# Mutations at the interface between a minibinder and a recombinase catalytic domain

The surface covered by the binder ran from a polar, arginine-bearing region, across helical segments with exposed nonpolar side chains, to a C-terminal loop containing methionine, proline and phenylalanine. It belonged to a resolvase/invertase-type recombinase catalytic domain-containing protein from Bacillota. All structures and binding outcomes described here were computed, not measured.

Target sequence: MNKKSAWIYCRIDAPEDIHGALKGQYERLETYASQMGFSVVGSSQDLGSGLHFDRPGLQAVLEAAKAESFQILLVDSVSRIGRDMAKTMNFIQTINGCRISIYSPMEGKIKLSDFIMPPFQLR

Starting binder sequence: SIIFKDSNLSAEELLDEYIEQLKKKYKKYLSDKQIKRIKDFIKKNMYNKDKTMKELKKAFYKLIATFGGDEKILEDIFIDGFQILWFLKARNQ

Folding the sequences together gives this model.
Amino acid sequence: MNKKSAWIYCRIDAPEDIHGALKGQYERLETYASQMGFSVVGSSQDLGSGLHFDRPGLQAVLEAAKAESFQILLVDSVSRIGRDMAKTMNFIQTINGCRISIYSPMEGKIKLSDFIMPPFQLR
Amino acid sequence: SIIFKDSNLSAEELLDEYIEQLKKKYKKYLSDKQIKRIKDFIKKNMYNKDKTMKELKKAFYKLIATFGGDEKILEDIFIDGFQILWFLKARNQ
């Protein structure tokens, strides 16, 4: 079976990567892709606030997803997608709608159902 | 509603601000003791590297479920409180 193609996305909240955190994320994700048998076909990154989703690196992910350029999105954790929970869930839904699965080394497969709140059953 | 903004404040200072917003929004539904339990949960977990957001969601749901009262109000409280945790924890990575 041919390797699934992967896109690596990295983000930190700082305006500069003084401590090498973006490089560290990329290296972990590249190692994870190798271990999982994924072929890395692209990557993008962002510096700054995870509150807004119009970031160029994240927009590159969406553009490549809509062009059907990859099958797997790799992020270090779900929080690298964004700091706004509702917008992050909308992003996951959009990516899954492009037939793309999202993985994190620590979290495994990230699913929208992981974050949907069940109704309270009170007594 | 809770307004999340970029800030130079510490995570603890931001937590205080967001908890005050939560307290004002749910003044008629949450006791001071319940507010403190929410704050303590978030403060404990906003630096927690050993738990995924999925695991924290489950734990927070169990906490809010103990509060009793109107189910729809509890859903809103859970969503607002979990968003505060998500926002602060995502900052600390």

The 93-residue minibinder met this surface mainly through its third and fourth helices. Each mutant carried a single mutation and was compared with the template, meaning the best design at that point. Residues of the target are labelled as such; all others belong to the binder.

## W86M

The W86M mutant was predicted to bind far more weakly than the template. In helix 4, W86 had rested against target V78, R83, M85, T88 and F115 and hydrogen-bonded to the backbone of target G82. The mutant could not be placed reliably on the target and was discarded. Methionine is hydrophobic, but probably could not replace the broad indole ring and its hydrogen-bond donor.

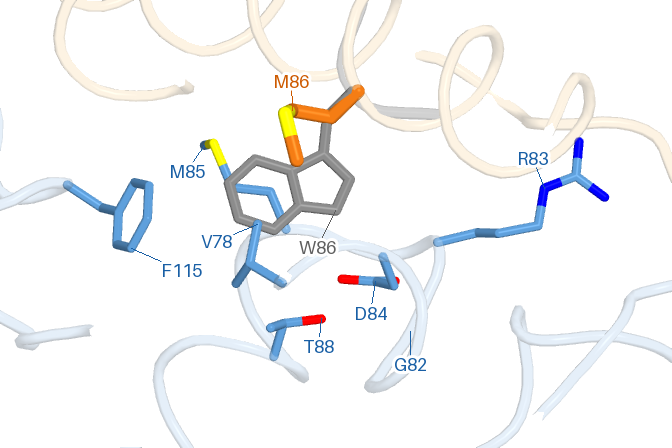
W86M laid onto the template's pose, with the old side chain gray, the new one orange and target residues, including G82, M85 and F115, blue. Each close-up shows one of several predicted models, with close polar atoms joined by dashes; the text counts only contacts that most of the models share.

## A90R

According to the model, A90R severely impaired recognition of the target, and alanine was retained. A90, late in helix 4, had lain against target S79 and R83, with its backbone hydrogen-bonded to target R80. No dependable arrangement emerged for the mutant. A long cationic side chain may have been both crowded and repelled beside these arginines.

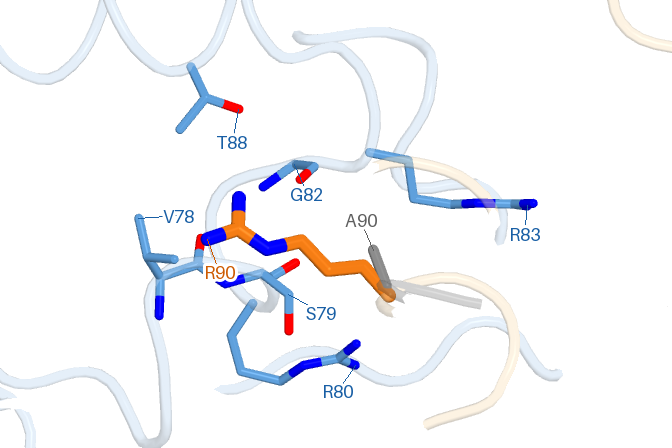
A90R superimposed on the template's pose, beside target S79, R80 and R83.

## D6P

Placed in the template, D6P appeared unfavorable to predicted binding and was rejected. The loop residue D6 had formed a hydrogen bond with target S49 and a salt bridge with target R83. Proline instead touched target L51, while Y61 gained contact with target M117. These nonpolar additions apparently did not repay the lost polar interactions, and proline may also have constrained the loop.

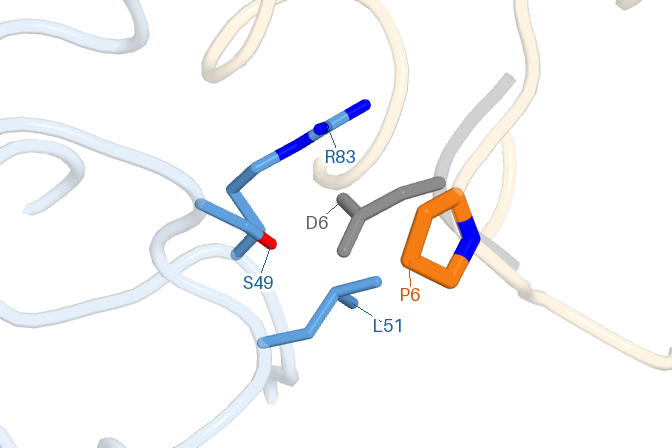
D6P with target S49, L51 and R83.

## K57F

With K57F, the computed interface was far better than the template's. In helix 3, K57 had contacted target D114 and F115 and hydrogen-bonded to the backbones of target D114 and I116. Phenylalanine gave up those bonds and settled against target F115, I116 and M117.

Elsewhere, M53 reached target F115, Y61 met target M117 and W86 added target M89, although A90 lost target S79. This largely nonpolar stretch seemed to reward hydrophobic burial more than hydrogen bonds from a lysine, which is costly to strip of water. The mutant became the template.

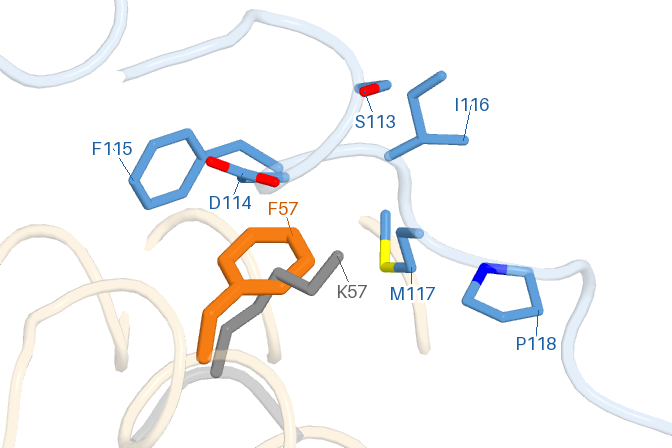
K57F with target D114, F115, I116 and M117.

## E75R

For modelled binding, E75R was inconsequential, and it was not adopted. Both glutamate and arginine at this helix 4 position lay against target M117 and F120. E71 gained a hydrogen bond to the backbone of target F120, and A90 regained target S79. Tolerance of the charge reversal suggested that position 75 made its contacts through the aliphatic stem common to both side chains.

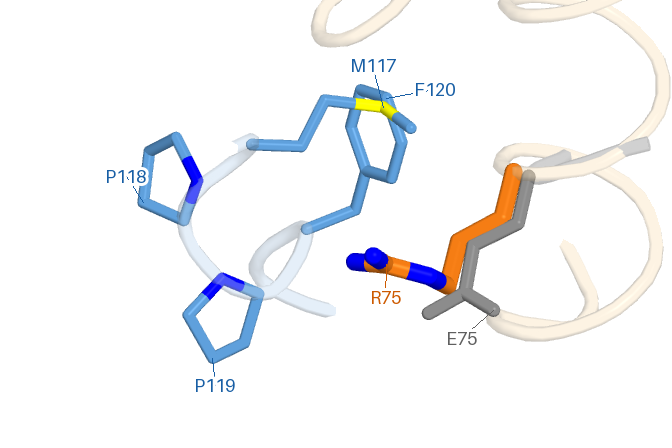
E75R beside the target segment from M117 to F120.

## A65K

The A65K mutant was expected to engage the target about as strongly as the template did. Lysine preserved alanine's contact from helix 3 to target F120. F57 and A90 picked up target M85 and S79, respectively, while E71 lost target L122. There seemed to be room for a longer side chain but no partner for its charge, and A65 stayed.

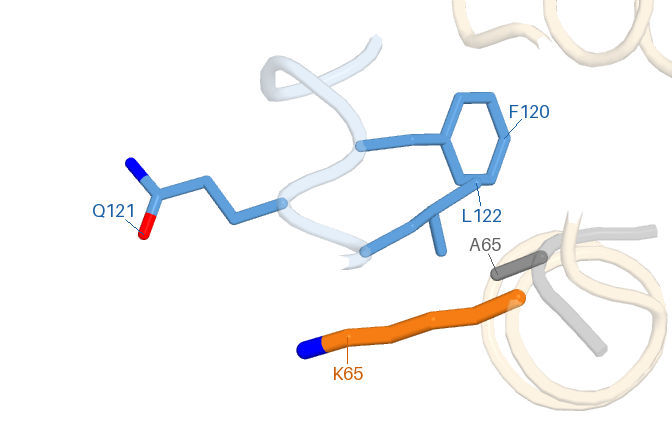
A65K with target F120, Q121 and L122.

## F57M

When F57M was evaluated, its predicted binding roughly matched the template's. Methionine kept target F115 and M117 but lost target I116; among the nearby adjustments, K58 gained contact with target M117 as E75 lost it. The earlier advantage over lysine therefore probably reflected hydrophobic character more than a need for an aromatic ring. F57 was retained.

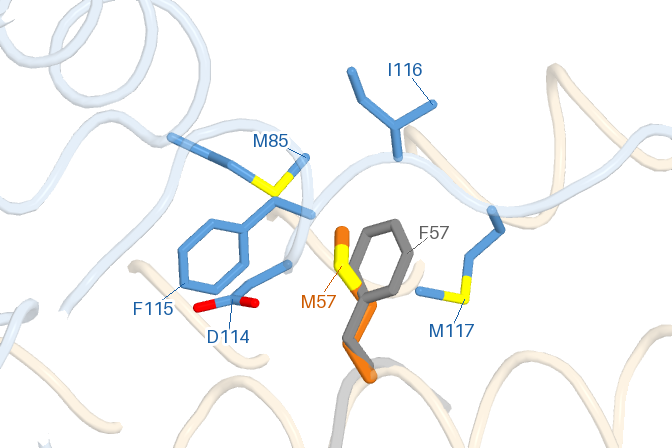
F57M with target M85, F115, I116 and M117.

## F87A

The model indicated that F87A enhanced recognition of the target. In helix 4, F87 had leaned on target L51 and R83. Alanine shed that packing but preserved the hydrogen bond from its backbone to target R83. A90 regained target S79, E71 lost target L122, and D6 came near the similarly charged target D13.

These contacts did not readily explain the gain, although removing a bulky ring may have let the helix sit more comfortably. F87A joined K57F in the template.

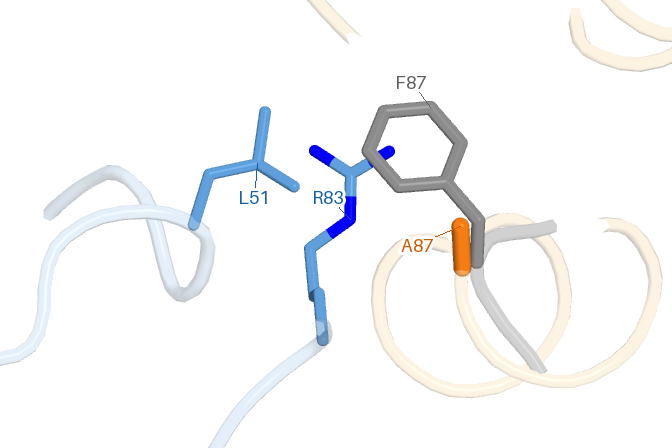
F87A with target L51 and R83.

## K54N

Introduced into this template, K54N seemed to make little difference to predicted binding. K54, in helix 3, had formed a salt bridge with target D114. Asparagine instead hydrogen-bonded to that residue's backbone and also touched target F115. Either the new contacts compensated or the salt bridge had contributed little. The mutation was not carried forward.

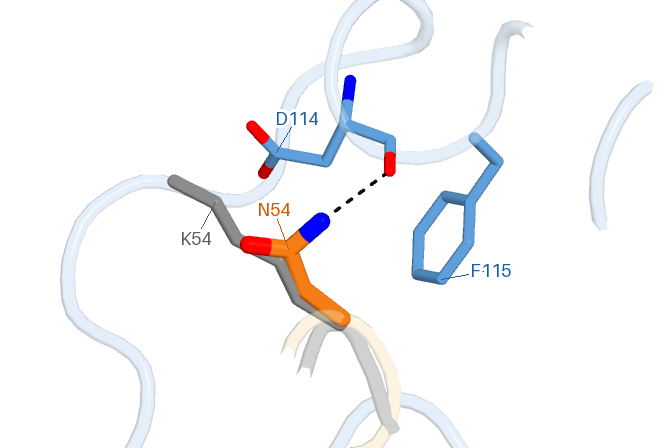
K54N with target D114 and F115.

## Y61A

The interface computed for Y61A was about as good as the template's. From helix 3, Y61 had covered target M117, P118 and F120 and hydrogen-bonded to the backbone of target P119. Alanine kept only target F120, while F4 gained contact with target L51. The contacts left this tolerance unexplained, showing that a well-connected side chain can still be dispensable. The template kept its tyrosine.

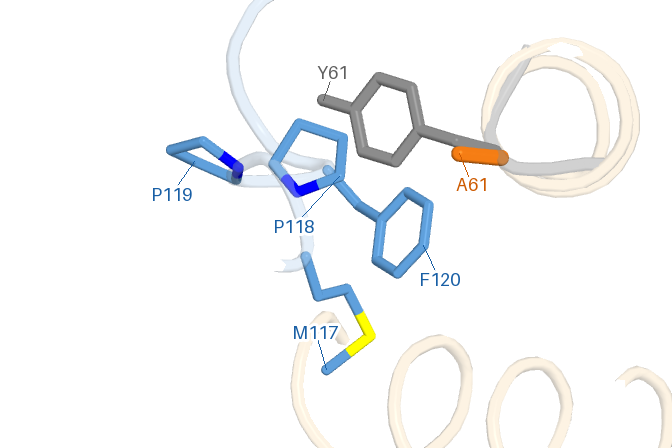
Y61A with target M117, P118, P119 and F120.

## W86K

W86K was very harmful to modelled binding and was discarded. The tryptophan had by now been in contact with target V78, R83, M85, T88, M89 and F115, and without it no trustworthy complex was obtained. Lysine can donate hydrogen bonds, but it would presumably have brought a narrow, charged side chain into a mostly nonpolar site, close to the positive target R83.

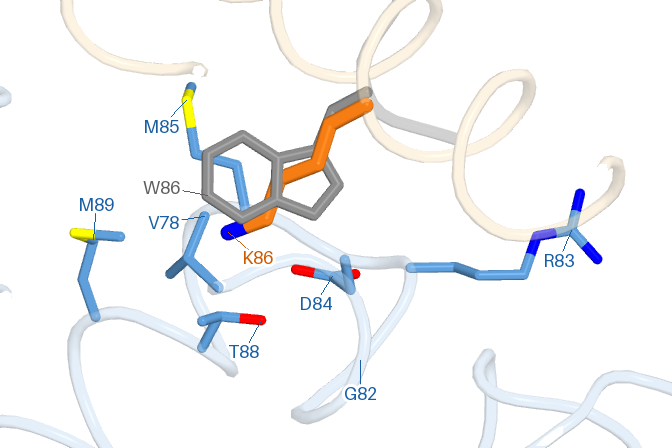
W86K overlaid on the template's pose, among target V78, G82, R83, M85 and M89.

## W86N

The W86N mutant was predicted to engage the target far less strongly than the template did. Asparagine hydrogen-bonded to the backbones of target G82 and R83 and touched target M85, but no longer reached target V78, T88, M89 or F115. Q83 also lost a hydrogen bond to the backbone of target R83. Together with methionine and lysine, this result implied that neither hydrophobicity nor hydrogen bonding sufficed without the large ring. W86 remained.

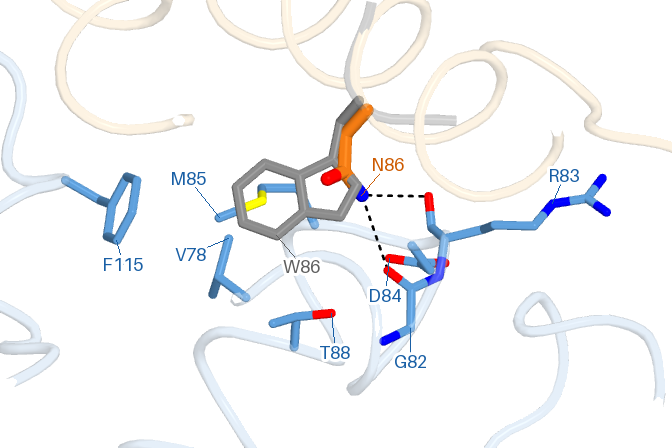
W86N with target V78, G82, R83, M85 and F115.

## K54R

On evaluation, K54R was expected to bind about as strongly as the template, which stayed unchanged. Arginine maintained the salt bridge with target D114 and added a hydrogen bond to the backbone of target E107. Since lysine, asparagine and arginine fared alike, position 54 appeared to accept varied polar side chains.

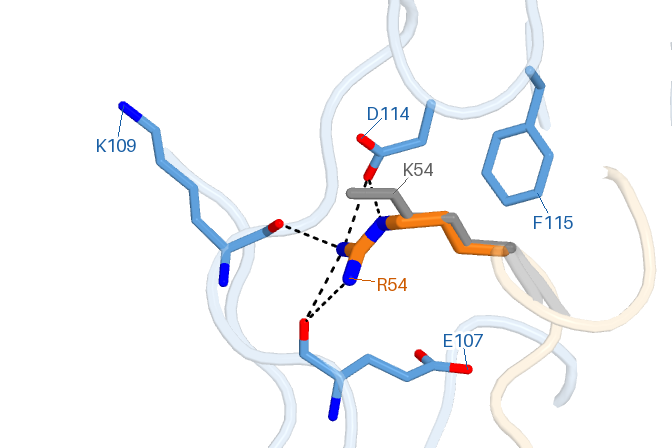
K54R with target E107, K109, D114 and F115.

## K5Q

In the model, K5Q probably left recognition of the target intact. Lysine and glutamine at this loop position both merely grazed target L51, so removing the charge presumably altered little that the target could sense. K5 was kept.

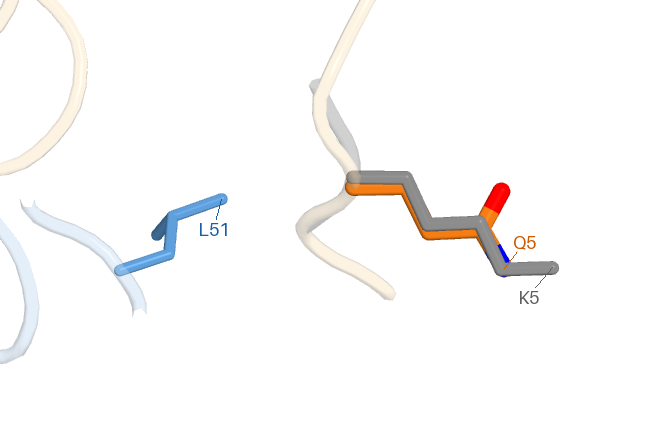
K5Q beside target L51.

## R91L

R91L appeared neutral for predicted binding when placed in the template, and it was not retained. In helix 4, R91 had touched target R83, bringing positive charges together. Leucine removed that pairing and contacted target D13 and R83. Meanwhile, D6 moved away from target D13 and exchanged its salt bridge with target R83 for a hydrogen bond to target H52. The gains and losses may have cancelled.

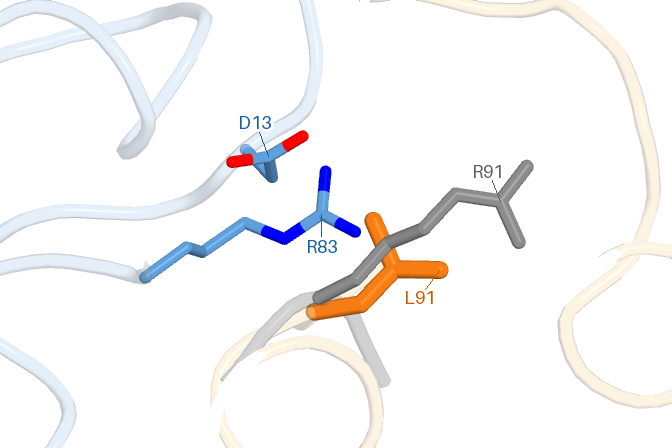
R91L with target D13 and R83.

## L14E

For L14E, the computed interface was better than the template's. L14, in helix 1, had made no consistent contact with the target, whereas glutamate formed a salt bridge with target R83. D6 relinquished its own bridge to that arginine, left the vicinity of target D13 and hydrogen-bonded to target H52. Q83 traded a hydrogen bond to the backbone of target R83 for contact with target M85.

The new carboxylate plausibly satisfied the arginine while freeing D6 from an unfavorable acidic neighbor. L14E was carried into the template.

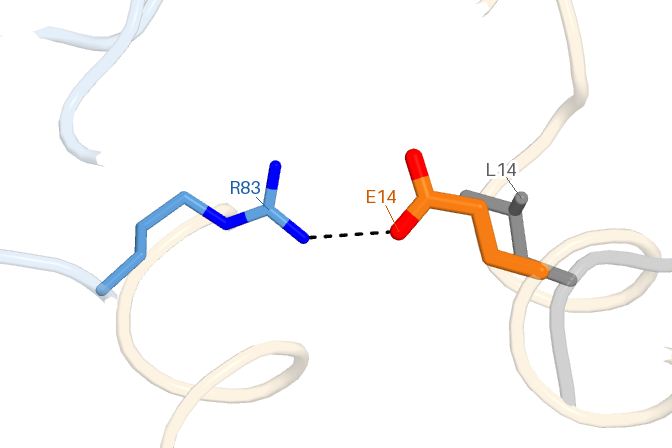
L14E with target R83.

## E71L

E71L had no appreciable consequence for modelled binding and was set aside. In helix 4, E71 had touched target F120, and leucine extended this contact to target Q121 and L122. Q83 gained hydrogen bonds to the target backbone, while I79 lost target M117. Extra packing so near the target's terminus, where chains are often mobile, may have been worth little.

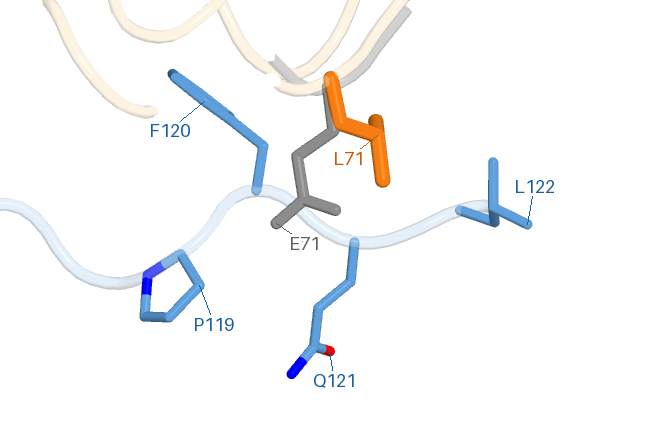
E71L with target P119, F120, Q121 and L122.

## L74Y

The L74Y mutant was predicted to engage the target about as firmly as the template did. L74, in helix 4, had rested against target F120, which tyrosine only brushed. Several other binder residues surrounded that phenylalanine, perhaps making this particular contact expendable. Leucine stayed in place.

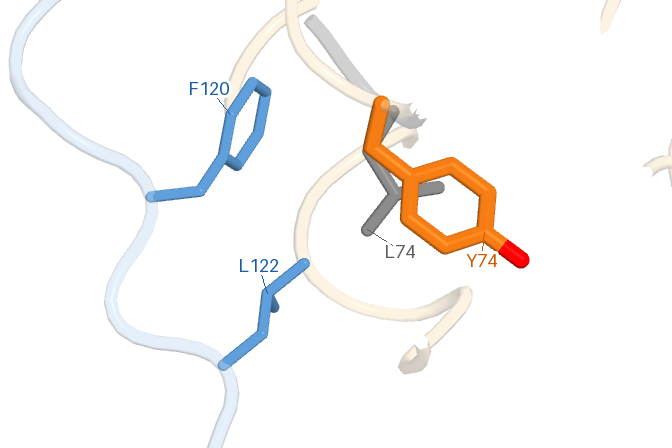
L74Y with target F120 and L122.

## The final design and the target's preferences

The best design combined K57F, F87A and L14E and was predicted to bind far better than the starting binder, with a confidently modelled interface.

Final binder sequence: SIIFKDSNLSAEEELDEYIEQLKKKYKKYLSDKQIKRIKDFIKKNMYNKDKTMKELFKAFYKLIATFGGDEKILEDIFIDGFQILWALKARNQ

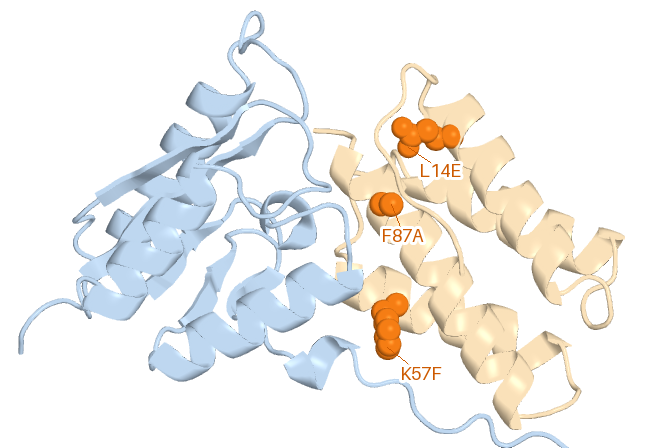
The whole final complex, with the target pale blue, the binder pale orange and the side chains that differ from the start as orange spheres.

The predictions favored an interface anchored at positions 86 and 57. Position 86 called for tryptophan, spanning the patch around target V78, M85 and F115 while hydrogen-bonding to the backbone of target G82. Position 57 called for a sizeable hydrophobic side chain, phenylalanine or methionine, against target F115 and M117. Around target R83, the preferred arrangement was glutamate at 14 as a charge partner, aspartate at 6 bonding to target S49 and H52, and small side chains at 87 and 90, where the binder's backbone made the hydrogen bonds.

Positions 61, 65, 71, 74 and 75, around target F120, each tolerated the single mutation tried without improving, as did positions 5 and 91, and position 54 accepted different polar residues. The choices to avoid, according to the predictions, were a smaller or charged replacement for W86, arginine at 90, lysine at 57, a bulky phenylalanine at 87 and proline at 6.